Designing a minibinder for a bacterial winged helix-turn-helix regulator

This site asks a binder to cover greasy side chains while accommodating charges of both signs. It is mostly helical, with valines and leucines among glutamates on one stretch and a cluster of lysines on another. The target is a bacterial winged helix-turn-helix transcriptional regulator, and the binder has 89 residues.

Target sequence: MVEGLAERLVERLVESQQRILKLTKENPYISKKELAEIIGISTTAIDKNIKQLKKKGLLKRIGPDKGGYWEIVDA

Starting binder: NSPATRKFRRQYRVVKRVLSRQLRKLMKEMDREEAEDIIDEAIDLLFNIFLSATSDPALRRLIRRKKKELKRKMAALAKELDREKKAAQ

Co-folded model of the target and the binder:
Amino acid sequence: MVEGLAERLVERLVESQQRILKLTKENPYISKKELAEIIGISTTAIDKNIKQLKKKGLLKRIGPDKGGYWEIVDA
Amino acid sequence: NSPATRKFRRQYRVVKRVLSRQLRKLMKEMDREEAEDIIDEAIDLLFNIFLSATSDPALRRLIRRKKKELKRKMAALAKELDREKKAAQ
């Protein structure tokens, strides 16, 4: 039913930041395209999640967009 | 006013109610920008499903129009909730 679908999609999106942290820890060279494919959300949504993670001080980009990598800032 | 159109209008009312409730919950846990981003993406995903379920051009136009309307309504609600949150601090 559409109510349950709407609730589940919001839940997936709430969890996506944690999934990004896990995936970038496992593969620091993972691309935004790969993150979007694995998590099942748009690359625009990935960009927004990364912005929030950087704002929170949990994730950094090291080097250029091409050839750089992700660094997790441990809590 | 086809049966499919009536079904979509019913689904829209449910989605609006659910997402309003979810936005209120999210605003208690995170800032406005983050909560809105989550709701906007949920709307995108849901409405892609609605569009995939029909080839009727008139219904597809209605779905797209209601998507924009829902995003505007959720943004207005987020603004209102943010004002209340800051007034309580």

All structures and binding changes here are computed predictions, unconfirmed by measurement. Substitutions are always in the binder, and each variant is built on and compared with the baseline, the best design so far.

1. Problem: What does p.Gln11Asn do in the binder's first helix? Solution: It is predicted to be tolerated, and the baseline stays. The shorter amide still touches target Val2, suggesting that glutamine's extra length is dispensable.

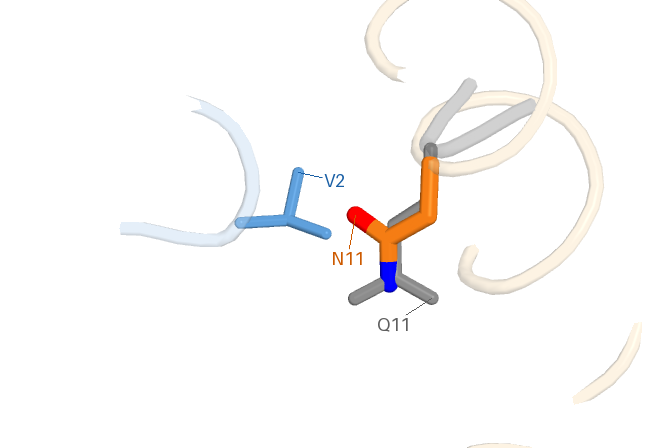
The p.Gln11Asn substitution beside target Val2, with the old side chain gray, the new one orange and target residues blue. Here and below, any dashes link polar atoms that lie close in one sampled model; the text counts only contacts that most of the models share.

2. Problem: How does p.Gln22Arg/p.Ile49Lys, which alters both binder helices, compare? Solution: It scores above the baseline and replaces it. Arg22 keeps glutamine's contact with target Val10 and adds a salt bridge to target Glu7, while Lys49, like isoleucine, lies against target Leu5. Binder Arg21 loses its bridge to target Glu3. The new charge pair plausibly helps, but neither substitution is tested alone.

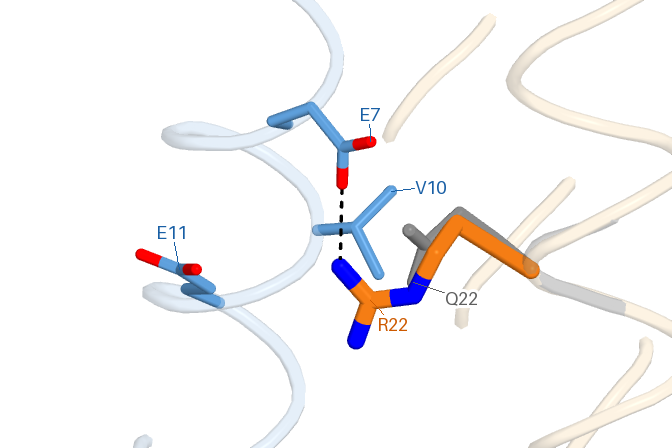
The p.Gln22Arg substitution near target Glu7, Val10 and Glu11.

3. Problem: What follows from p.Arg22Val/p.Asp31Glu, in the first helix and the loop? Solution: Predicted affinity is lower. Val22 still meets target Val10 but cannot pair with target Glu7, and Glu31 loses aspartate's salt bridge to target Lys55. Either loss could be responsible.

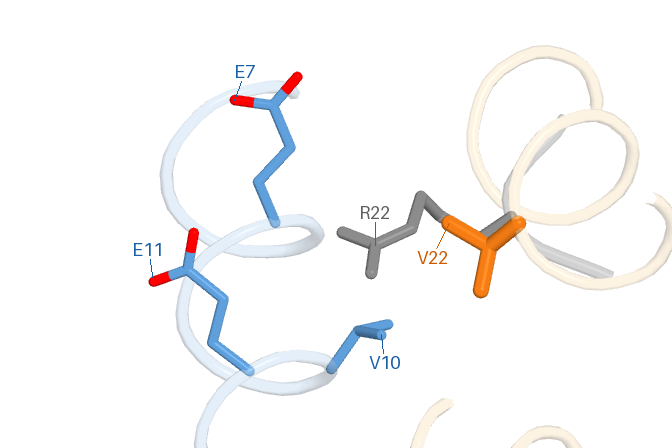
The p.Arg22Val substitution with target Glu7, Val10 and Glu11.

4. Problem: How does p.Asp37Glu fare in the second helix? Solution: It is inferior by the score. Glu37 preserves the salt bridge to target Lys48 but not aspartate's close packing against it. Binder Asp31, Glu33 and Glu34 also lose polar contacts, so the longer acid may shift the neighboring network.

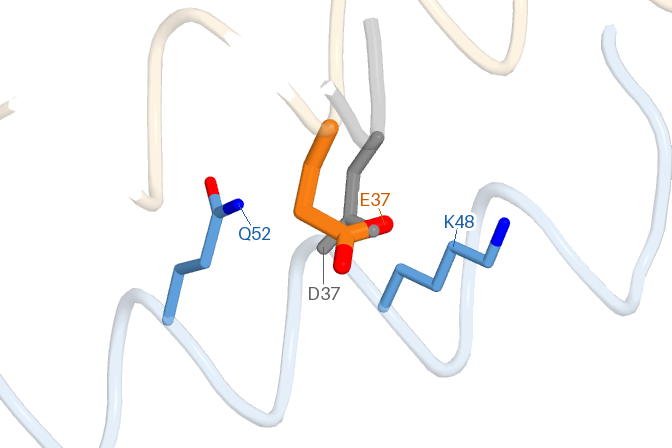
The p.Asp37Glu substitution near target Lys48 and Gln52.

5. Problem: What is the effect of p.Gln11Asn/p.Val14Arg/p.Asp44Asn? Solution: It brings a predicted gain and becomes the baseline. Arg14 retains valine's contacts with target Val2 and Glu3 and adds a salt bridge to the latter. Asn11 stays against target Val2, now joined by binder Val15. Position 44 has no persistent target contact either way. Asn11 was neutral alone, which points to the other substitutions without separating them.

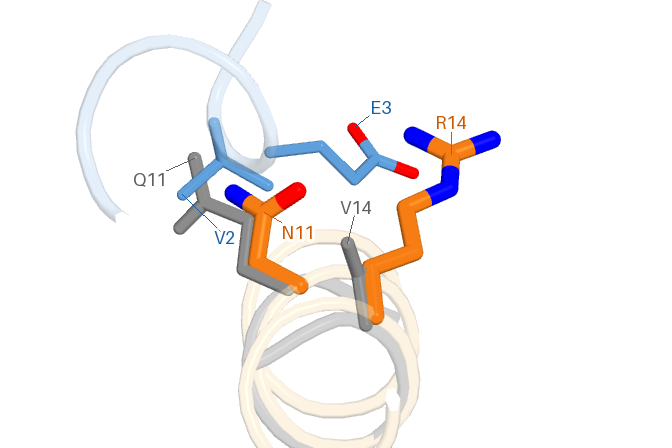
The p.Val14Arg and p.Gln11Asn substitutions beside target Val2 and Glu3.

6. Problem: How does the second helix respond to p.Glu33Gln/p.Glu41Met? Solution: The variant scores far below the baseline. Gln33 gives up the salt bridge to target Lys55. Met41 still rests against target Leu13 and Ala45 but loses glutamate's hydrogen bonds to target Ser42, including its backbone. Binder Asp37 also lets go of target Lys48, so several polar losses may contribute.

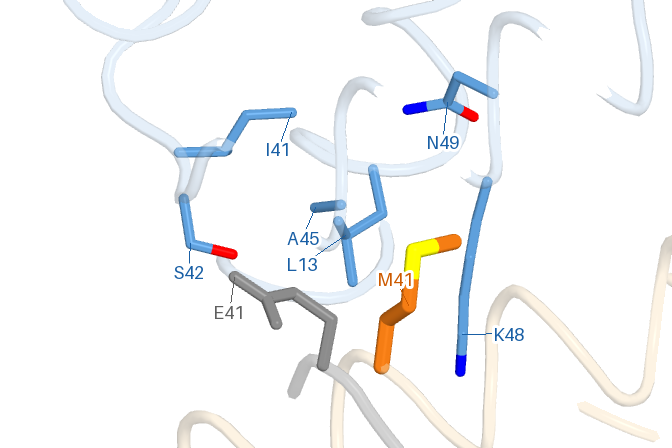
The p.Glu41Met substitution among target Leu13, Ser42, Ala45 and Lys48.

7. Problem: What about p.Glu41Tyr alone? Solution: The predicted loss is large. Tyr41 keeps the hydrogen bonds to target Ser42 and the contacts with target Leu13 and Ala45, and even reaches target Ile41. These contacts do not explain the result; glutamate's charge or slimmer shape may matter.

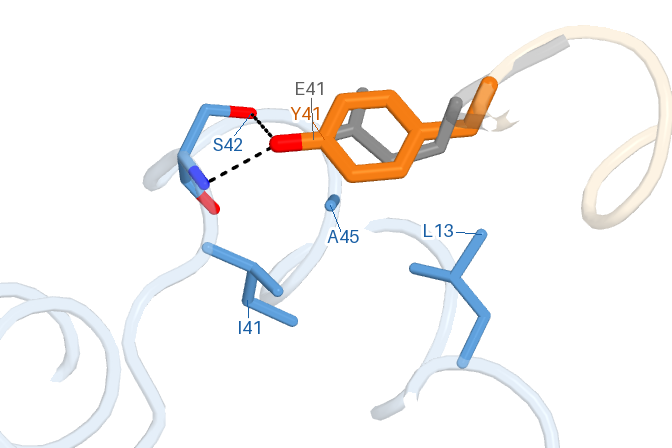
The p.Glu41Tyr substitution with target Leu13, Ile41, Ser42 and Ala45.

8. Problem: Where does p.Arg22Gln/p.Glu41Asp/p.Ala42Val stand? Solution: Predicted affinity is much lower. Gln22 forfeits salt bridges to target Glu7 and Glu11. Asp41, perhaps too short to reach target Ser42, pairs with target Lys48, which binder Asp37 releases. Val42 settles against target Leu9 and Val10, which alanine only grazed. The combined result cannot judge each substitution.

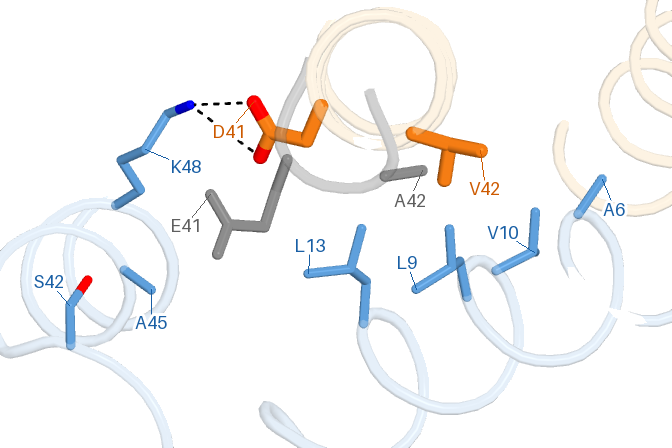
The p.Glu41Asp and p.Ala42Val substitutions near target Leu9, Val10, Ser42 and Lys48.

9. Problem: What does p.Glu33Val/p.Leu46Tyr do in the second helix? Solution: It is predicted to be highly damaging. Val33 cannot form the salt bridge to target Lys55. Tyr46 keeps leucine's contacts with target Leu5, Ala6 and Leu9 and extends to target Val2, which binder Val15 and Phe50 no longer touch. The ring may crowd this patch, although its effect is not isolated.

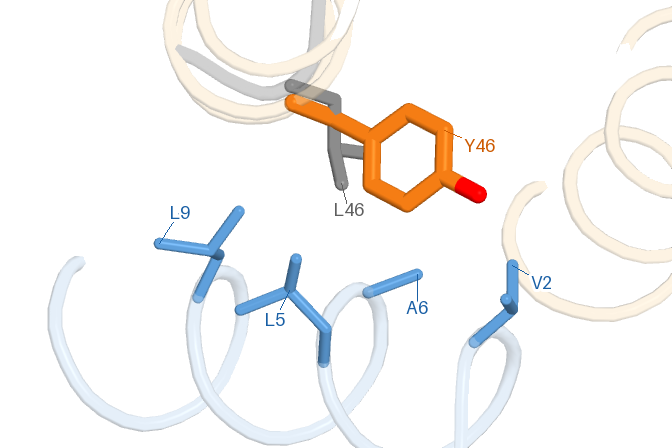
The p.Leu46Tyr substitution against target Val2, Leu5, Ala6 and Leu9.

10. Problem: How does p.Leu45His, in the same helix, compare? Solution: It scores below the baseline. Both side chains contact target Leu9, so the contacts say little, but a polar imidazole is probably a poorer partner for that greasy residue.

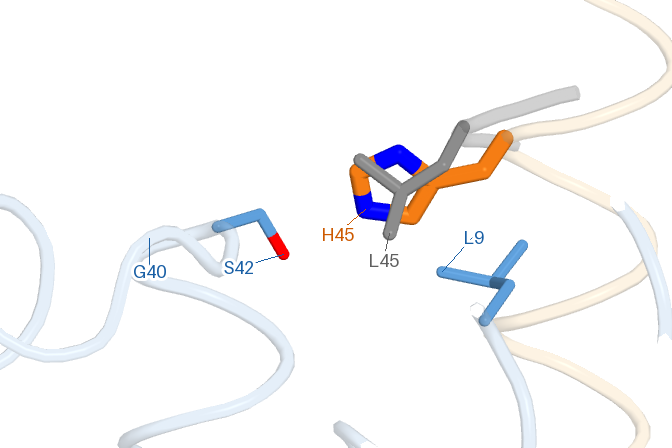
The p.Leu45His substitution near target Leu9, Gly40 and Ser42.

11. Problem: What happens with p.Arg14Lys in the first helix? Solution: It scores about level with the baseline, which is retained. Lys14 still lies against target Val2 and Glu3 but lacks the salt bridge, and binder Glu33 loses its bridge to target Lys55. Neither pairing appears essential; a long, positive side chain may suffice at position 14.

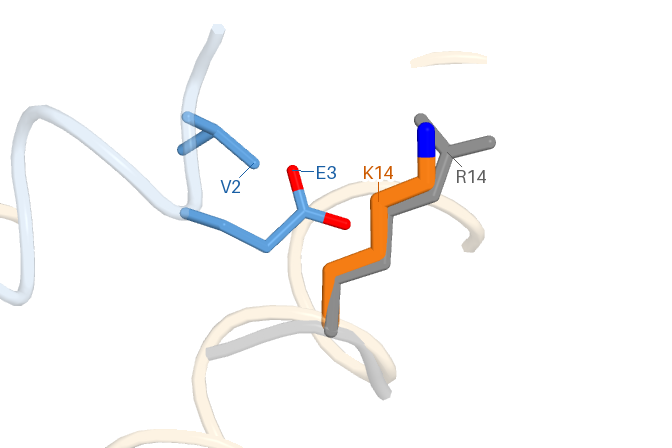
The p.Arg14Lys substitution beside target Val2 and Glu3.

12. Problem: How is p.Glu41Phe/p.Leu45Phe received? Solution: Predicted affinity falls sharply. Phe41 touches target Leu13 and Ala45 but cannot hydrogen-bond to target Ser42, while Phe45 maintains the contact with target Leu9. Binder Glu34 and Asp37 lose polar links to target Gln17 and Lys48, respectively. The result fits a preference for Glu41, though Phe45 may share the blame.

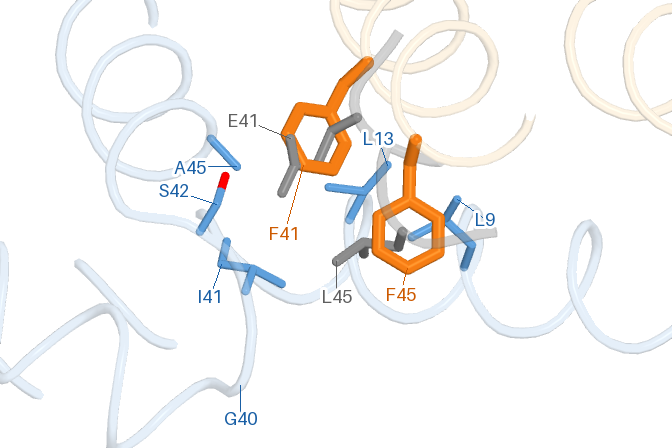
The p.Glu41Phe and p.Leu45Phe substitutions near target Leu9, Leu13, Ser42 and Ala45.

13. Problem: What does p.Ala42Val do by itself? Solution: It is predicted to be advantageous and becomes the baseline. Alanine only brushed target Leu9, Val10 and Leu13, whereas valine sits against each, probably filling a hydrophobic gap. The loss in variant 8 therefore likely came from the accompanying substitutions.

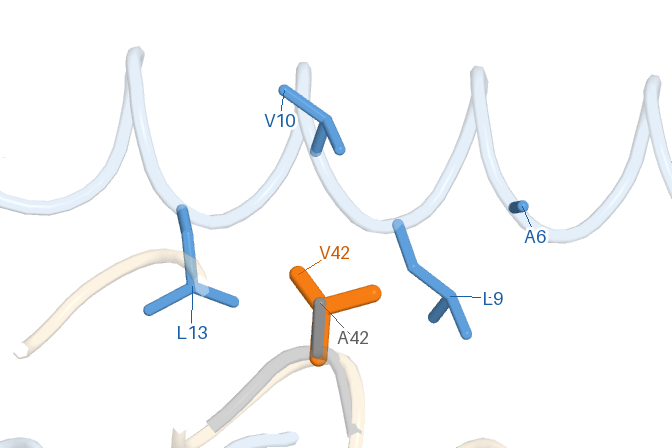
The p.Ala42Val substitution facing target Leu9, Val10 and Leu13.

14. Problem: How does p.Arg22Glu/p.Leu45Phe/p.Leu46Met fare? Solution: It is far inferior by the score. Glu22 loses the salt bridges to target Glu7 and Glu11 and puts a like charge beside the former. Phe45 adds contact with target Leu5, while Met46 trades target Ala6 and Leu9 for Val2. Repulsion and disturbed packing are both plausible causes.

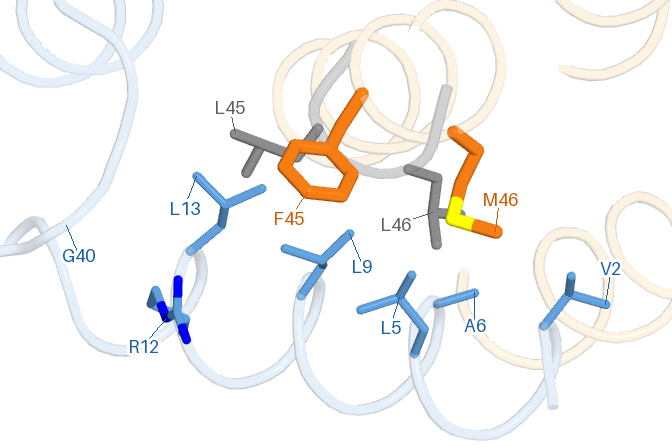
The p.Leu46Met and p.Leu45Phe substitutions near target Val2, Leu5, Ala6 and Leu9.

15. Problem: What results from p.Val18Lys/p.Leu26Lys/p.Glu33Leu, spanning both helices? Solution: There is a large predicted loss. Previously, Val18 nestled against target Glu3, Ala6 and Glu7, Leu26 skimmed target Val14, and Glu33 paired with target Lys51. The variant cannot be placed reliably on the target, so its contacts are unknown and no single cause can be assigned.

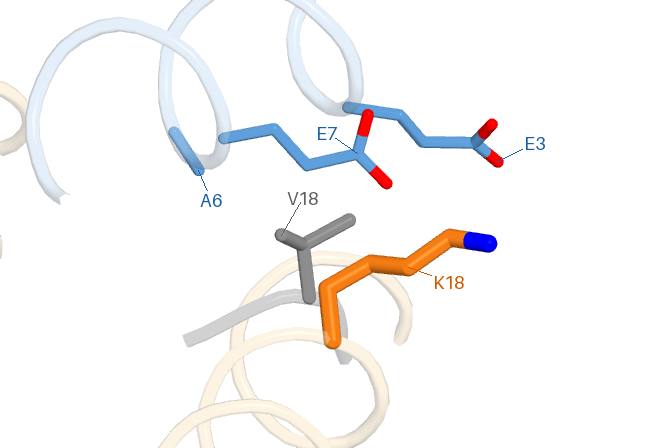
The p.Val18Lys substitution with target Glu3, Ala6 and Glu7.

16. Problem: What is the effect of p.Leu19Met in the first helix? Solution: Predicted affinity is essentially unchanged, and the baseline stays. Leucine only grazes target Val10, and methionine is similarly marginal against target Ala6 and Val10, so this position probably contributes little.

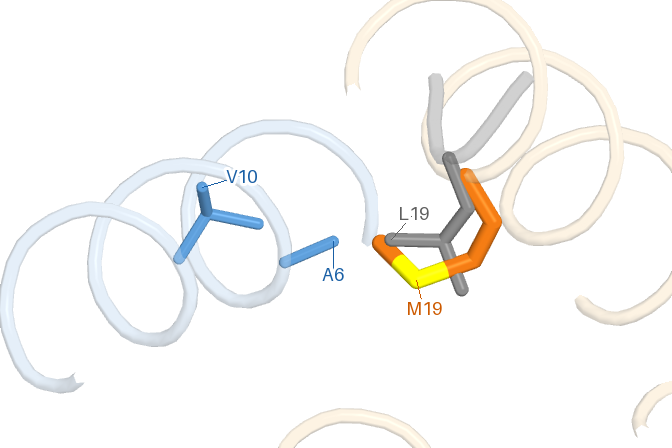
The p.Leu19Met substitution near target Ala6 and Val10.

17. Problem: How does p.Glu34Lys compare in the second helix? Solution: It scores far below the baseline. Glu34 hydrogen-bonds to target Gln17, lies against target Gln52 and forms a salt bridge with target Lys56. Lys34 manages only a hydrogen bond to target Gln52, and its positive charge probably suits this lysine-rich surface poorly.

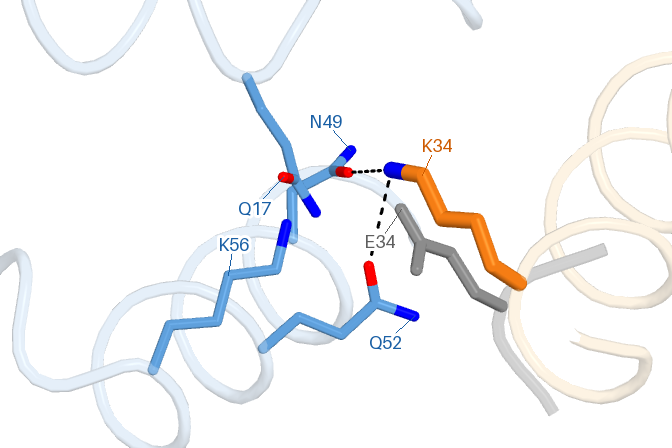
The p.Glu34Lys substitution among target Gln17, Gln52 and Lys56.

The best design is variant 13, carrying p.Gln11Asn/p.Val14Arg/p.Gln22Arg/p.Ala42Val/p.Asp44Asn/p.Ile49Lys. It scores far above the starting binder, with a confidently predicted interface.

Final binder: NSPATRKFRRNYRRVKRVLSRRLRKLMKEMDREEAEDIIDEVINLLFNKFLSATSDPALRRLIRRKKKELKRKMAALAKELDREKKAAQ

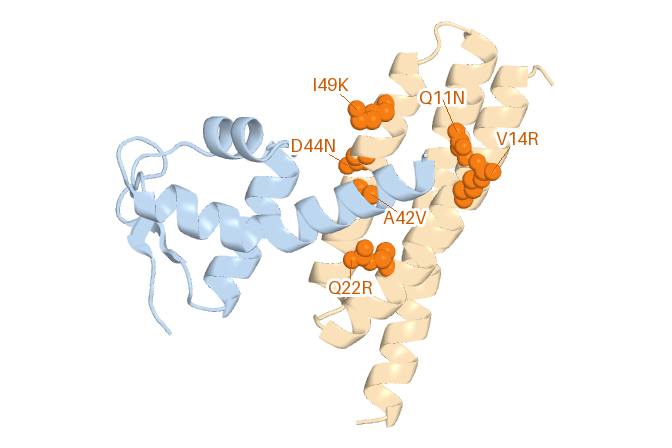
The final complex, with the target pale blue, the binder pale orange and side chains that differ from the start as orange spheres.

The predictions favor aliphatic side chains over the target's hydrophobic stripe from Leu5 to Val14. Binder Val42 and Leu45 are supported by single substitutions, while Val18, Ile38 and Leu46 complete the modelled cover and Phe50 meets target Val2. Facing target Glu3, Glu7 and Glu11, they favor long, positive side chains: arginine or lysine at binder position 14 and arginine at 22, although both positions improved only alongside other substitutions. Facing the target's lysines they favor acids, especially binder Glu34 and the short Asp37, with Asp31 and Glu33 nearby. Binder Glu41, hydrogen-bonded to target Ser42, appears particularly demanding, since every variant replacing it suffers a large predicted loss. Positions 11 and 19 accept conservative changes. The predictions argue against charge reversal at 34 and probably 22, histidine at 45 and, less certainly, aromatic rings in place of Leu45 or Leu46.